Designing a minibinder against a Linum cystatin domain-containing protein

How can a small helical protein grip a surface that is greasy in some places and polar in others? This site on a cystatin domain-containing protein from Linum combines a helix rich in valine, isoleucine and threonine with strands and loops bearing aromatic and charged groups. A binder must cover the nonpolar atoms without stranding the polar ones.

Target sequence: MRPITFLVTMTTVAVILSTTNATFGGWEWEPIKNLKDEHVKEIAEYAVEAYNMISNSFPIQLVKVEKGKIRYAGGTNYKLVVAAVVPETGNMVKLYETVVHENIFYAKKVVYFRQLFKSAPTPES

Starting binder, with 63 residues and two helices: MTDMEKALIIQGKYLNKMFAVIKEKKAKFDKADSYLDKSKVMKELVRKLISLLMQQIDEIDAL

Predicted starting complex, target first:
């Protein structure tokens, strides 16, 4: 690659990144309007399965997605609050928060998965 | 005309094509009924932008 090509191309990249961010709403999390969307369910199940593979605790089972937010930045990011149970220890519903990144090739990565210790789901968390 | 001046003309051509793709994909993104379909539109956008960027590289390198 010639130096002129690199220089001009890097400015093209900067302009396109800026324009794409301005066009598609920037970095803000947006509420998921349809929590029953099949892909949202797929993301939630993926996160639970990933947690179960690495956790030293009894496996959890997804009950429902309580709420979620979505962000389009270099891929698709899902922030979900999910209700799950530990069948081996009873049917008490526990809440968890997870962030899953899905890249443009549909590869998924769980950024984090953690239990929420508040007593009940909130509409805004 | 200098190579830099030619390169900037080429860049302008590809920027216009990229802006058109962004506009087209935004319209499709807004019309998509599911989050999977929205994700597919974003994948198509990125792939098209990369393809156009590679063509710009090849054209400027050929100067």
């Amino acid at each position: 690659m010639r130096p002129i090509t690199f220089l001009v191309t890097m400015t093209t990249v900067a302009v396109i990144l800026s324009t794409t961010n301005a066009t598609f709403g920037g970095w803000e999390w947006e509420p998921i309007k349809n929590l029953k969307d099949e892909h949202v369910k797929e993301i939630a199940e993926y996160a639970v399965e990933a947690y179960n593979m690495i956790s030293n605790s009894f496996p959890i089972q997804l009950v429902k997605v309580e709420k979620g937010k979505i962000r389009y930045a270099g891929g698709t990011n899902y922030k979900l609050v999910v209700a799950a149970v530990v069948p081996e220890t009873g049917n008490m519903v526990k809440l968890y928060e997870t962030v899953v990144h899905e890249n443009i090739f549909y590869a998924k990565k769980v950024v984090y998965f953690r239990q929420l210790f508040k007593s009940a789901p909130t509409p805004e968390s | 005309m200098t190579d830099m001046e030619k390169a900037l003309i080429i860049q302008g051509k590809y920027l216009n094509k990229m802006f058109a793709v962004i506009k087209e994909k935004k319209a499709k993104f807004d019309k998509a009924d599911s989050y999977l379909d929205k994700s597919k539109v974003m994948k198509e956008l990125v792939r098209k932008l990369i393809s156009l960027l590679m063509q710009q590289i090849d054209e400027i390198d050929a100067l």

All structures and binding outcomes in this ranked series of variants are predictions, untested by experiment. Each substitution is made in the working design, the best so far, and judged against it.

1. In the binder's second helix, Ser39 hydrogen-bonds to target Thr76. What does S39N do? Predicted binding is essentially unchanged, so serine stays. Asparagine bonds instead to the backbone of target Ile104 and touches that residue and Tyr106, apparently an even trade.

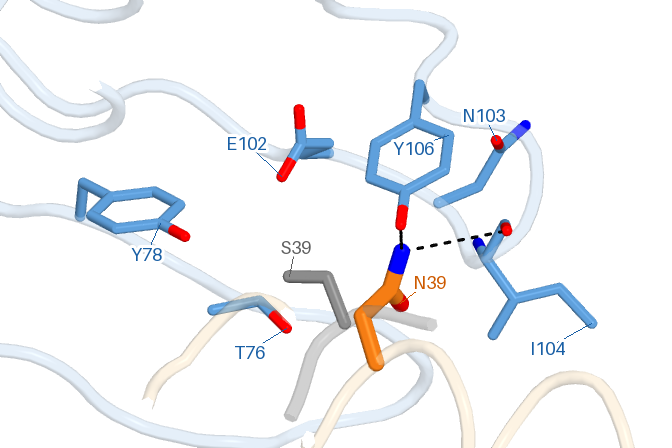
S39N, with the old side chain gray, the new one orange, and target residues including Thr76, Ile104 and Tyr106 blue. Here and below, any dashes link polar atoms that lie close in one sampled model; the description keeps to bonds found in a majority of the models.

2. Met4, early in the binder's first helix, rests against target Ile4. How does M4R fare? The modelled interface is about as good as before, and Met4 remains. Arginine also meets target Ile4, probably because its hydrocarbon stem can stand in for methionine.

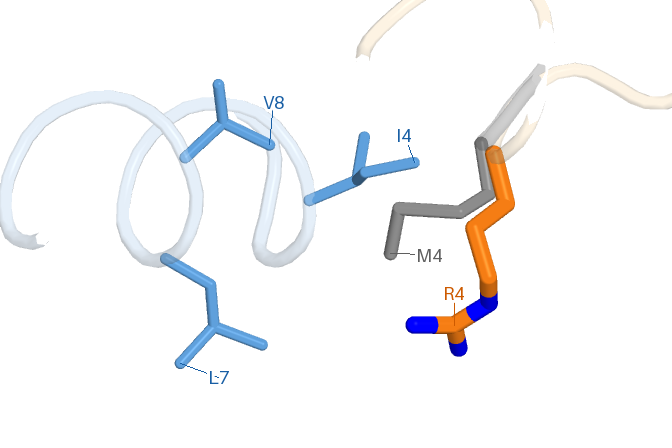
M4R beside target Ile4, Leu7 and Val8.

3. Binder Phe19 covers Val15, Ile16 and Thr19 on the target helix. Does adding a hydroxyl through F19Y matter? Predicted affinity holds level, and phenylalanine is retained. Tyrosine covers the same residues, suggesting that the shared ring does the work.

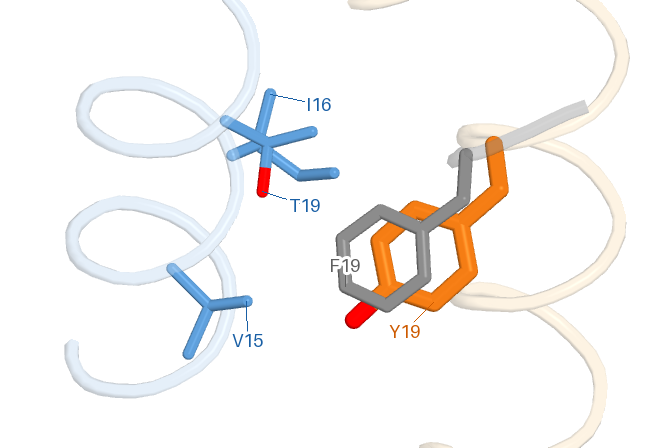
F19Y with target Val15, Ile16 and Thr19.

4. Lys43, in the binder's second helix, lies against target Ile104 and Tyr106. What follows from trimming it with K43A? Predicted binding is improved, and Ala43 enters the working design. Alanine keeps both partners, while binder Lys40 now reaches target Tyr106. A methyl group may suit this largely nonpolar patch better than a long, charged chain that is costly to immobilize and strip of water.

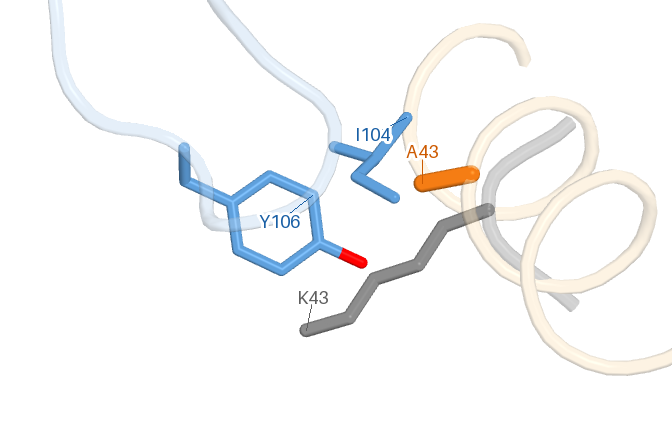
K43A with target Ile104 and Tyr106.

5. Near the start of that helix, binder Leu36 contacts target His39. What happens when L36G removes the side chain? The modelled interaction gets stronger, so Gly36 is carried forward. Glycine only grazes target Asp37 and His39, but binder Arg47 gains a hydrogen bond to target Tyr106. Losing bulk may let the helix settle more favorably.

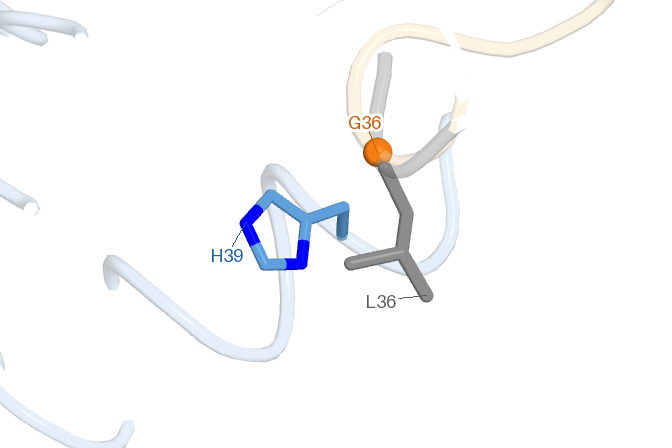
L36G beside target His39.

6. Lys25, in the binder's first helix, just brushes target Phe24. Does K25R, which preserves the charge, make a difference? Predicted binding is about the same, and lysine stays. Arginine is equally peripheral, and binder Ser39 loses its packing against target Thr76 at no evident cost.

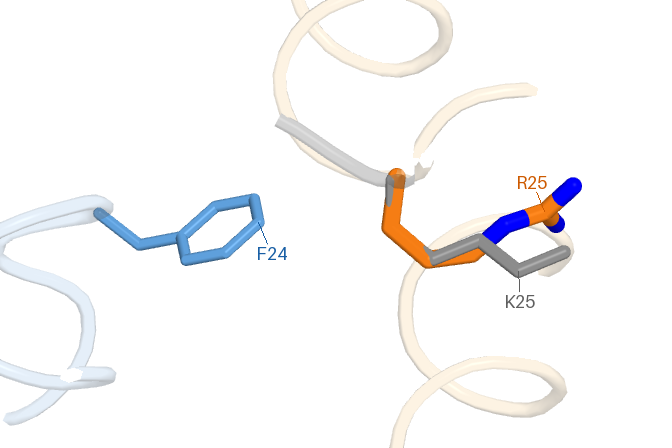
K25R near target Phe24.

7. Binder Gln11 leans on target Val8 and hydrogen-bonds to its backbone, as well as to target Thr11 and Thr12. What comes of Q11Y? There is no clear predicted gain or loss, so Gln11 remains. Tyrosine lies against the same residues without those bonds. Elsewhere, binder Leu15 and Ile57 lose touch with target Thr12 and Met1, respectively, and a bond to target Arg2 passes from binder Asp61 to Ile60. The ring's broad surface may offset the losses.

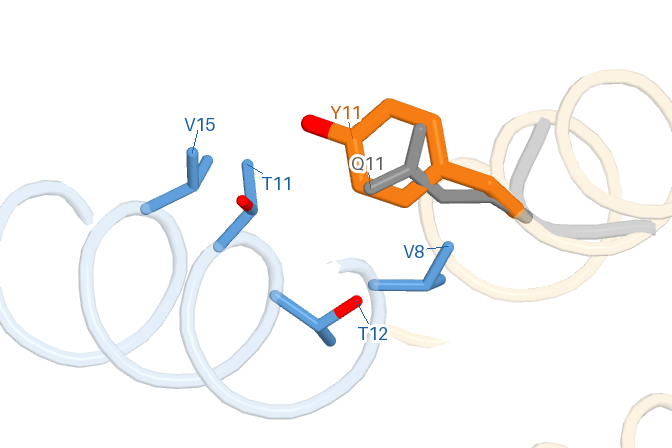
Q11Y among target Val8, Thr11, Thr12 and Val15.

8. Binder Arg47 stretches along target Ile104 and Phe105, hydrogen-bonding to the Ile104 backbone and to target Tyr106. How does the nonpolar substitution R47V compare? The modelled interface deteriorates, and arginine is kept. Valine scarcely reaches target Ile104, while binder Ser39 exchanges its Thr76 packing and Glu102 bond on the target for a bond to Tyr78. Valine probably lacks both the length and the hydrogen-bond donors that this loop favors.

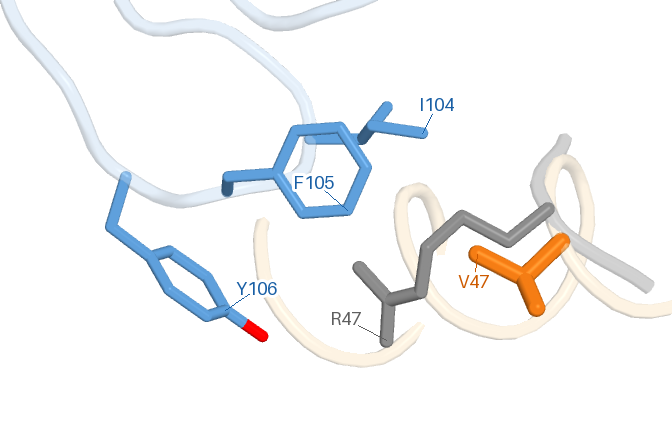
R47V with target Ile104, Phe105 and Tyr106.

9. Met18, in the binder's first helix, sits against target Thr12 and Ile16. What is the effect of the more polar M18Q? Predicted affinity hardly moves, and methionine stays. Glutamine retains only the Ile16 contact, so touching target Thr12 from here seems dispensable.

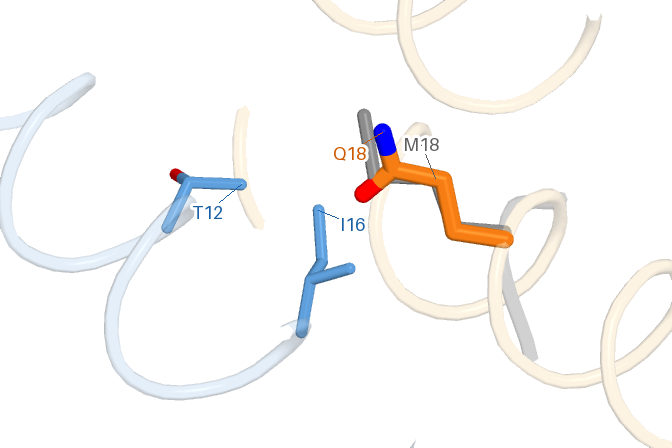
M18Q beside target Thr12 and Ile16.

10. Binder Lys25 still only skims target Phe24. What if K25L makes it hydrophobic? Predicted binding is reduced, so Lys25 remains. Leucine also makes little contact, and binder Arg47 loses its hold on target Phe105 and Tyr106. Since arginine is tolerated at position 25, positive charge or polarity may matter, but local contacts do not explain the result.

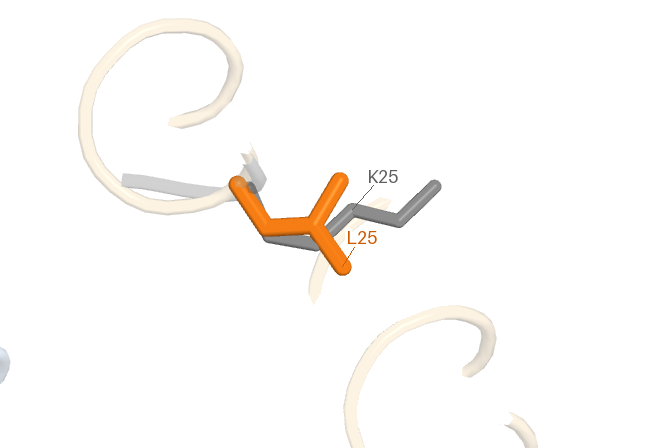
K25L, with no target residue close enough to draw.

11. The binder's terminal Leu63 hydrogen-bonds through its backbone to target Arg2. Where does L63G leave the design? The modelled interaction is about as strong, and leucine is retained. Glycine is hardly in contact with Arg2, but the backbone of binder Ile60 picks up a bond to it, which may compensate.

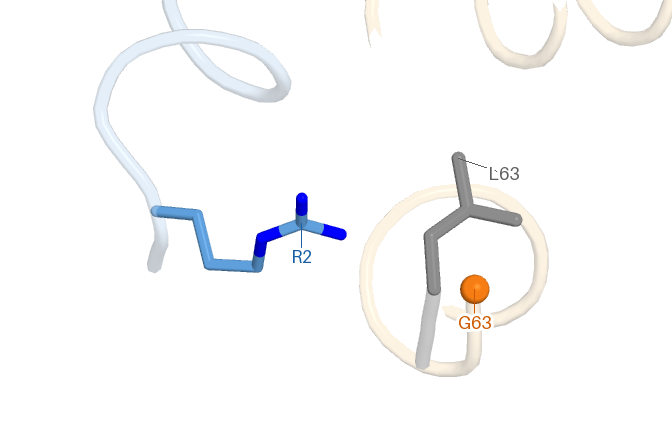
L63G near target Arg2.

12. Late in the binder's first helix, Phe29 nestles against target Phe24 and Tyr72. What results when F29K replaces the ring with a charged chain? Predicted affinity increases, and Lys29 joins the working design. Lysine keeps both aromatic partners, and binder Ile22 gains contact with target Thr20. Plausibly, the flexible stem fits along the rings while the amino group stays hydrated.

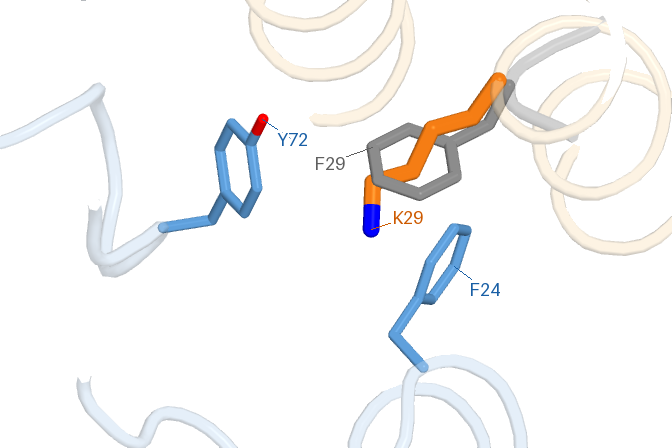
F29K with target Phe24 and Tyr72.

13. Binder Ile22 now touches target Thr19, Thr20 and Thr23. Does shortening it through I22V register? Predicted binding is effectively unchanged, and isoleucine stays. Valine reaches only Thr23, and binder Leu15 parts from target Ile16. This stretch appears to tolerate looser packing.

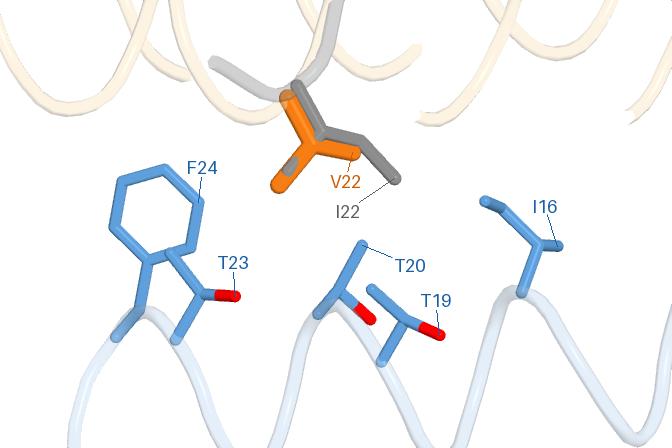
I22V among target Ile16, Thr19, Thr20, Thr23 and Phe24.

14. From the binder's second helix, Leu49 meets target Ile16. What does the larger ring of L49Y bring? The modelled interface neither improves nor deteriorates appreciably, so Leu49 remains. Tyrosine keeps that contact and hydrogen-bonds to target Thr20, which binder Ile22 no longer touches. These changes may cancel.

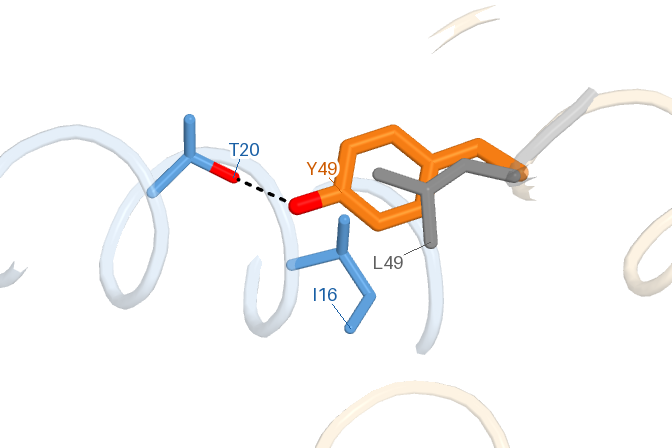
L49Y beside target Ile16 and Thr20.

15. Ser51, also in the binder's second helix, has no lasting contact with the target. Does the added charge of S51K count? Predicted affinity stays level, and serine is kept. Lysine finds no regular partner either, which likely explains the indifference.

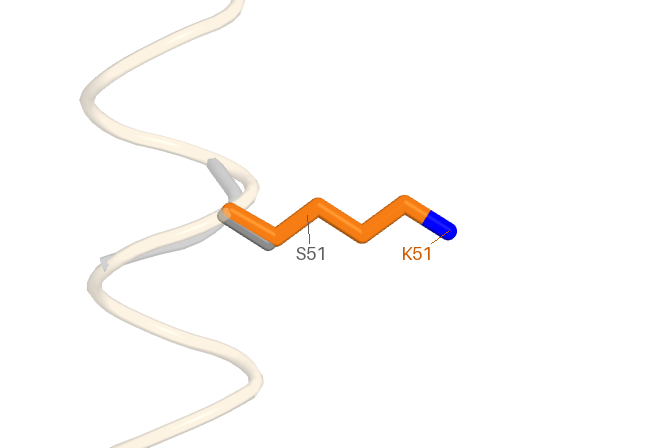
S51K, with no target residue near enough to show.

16. Binder Asp61 sits against target Arg2 and Thr5, bonding to the Arg2 backbone and, through both side chain and backbone, to Thr5. What does lengthening it with D61E do? Predicted binding is much the same, and aspartate stays. Glutamate loses only the bond from its own backbone, suggesting that either carboxylate serves.

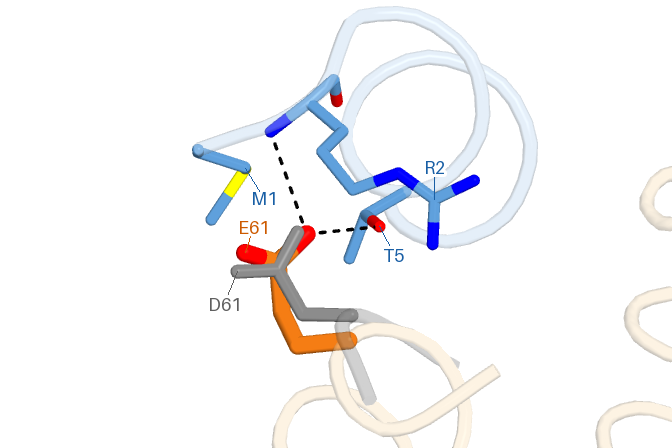
D61E with target Met1, Arg2 and Thr5.

The best design overall carries F29K/L36G/K43A. It shows a large predicted gain over the start, and its interface is modelled with confidence.

Final sequence: MTDMEKALIIQGKYLNKMFAVIKEKKAKKDKADSYGDKSKVMAELVRKLISLLMQQIDEIDAL

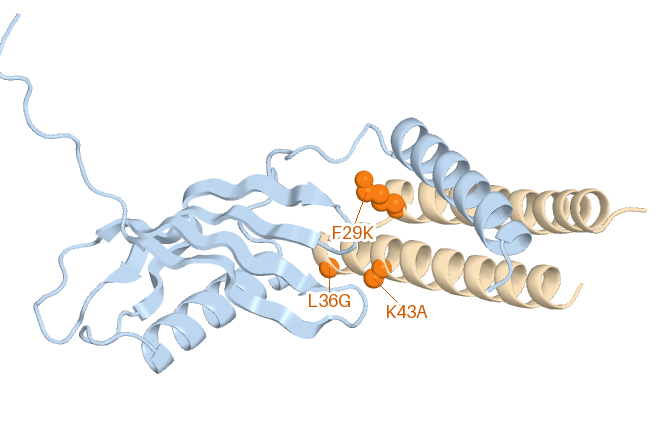
The final complex, with the target pale blue, the binder pale orange, and side chains that differ from the start as orange spheres.

What, then, does this target want? The predictions favor a mostly nonpolar face along the target helix, supplied by binder Leu15, Phe19, Ile22, Leu49, Leu53, Ile57 and Ile60. Binder Gln11, Gln56 and Asp61 add hydrogen bonds to the target's threonines, and binder Asp3 forms a salt bridge with target Arg2. The substitutions tried along this face are tolerated but bring no clear predicted gain.

Toward the target's strands and loops, where binder Tyr35 and Ser39 also make contact, the preferences are sharper. The predictions favor small residues at binder positions 36 and 43, lysine over phenylalanine at 29, and a long hydrogen-bond donor, arginine, at 47. They argue against restoring bulk at 36 or 43, putting a short nonpolar residue at 47, or replacing the positive side chain at 25 with leucine.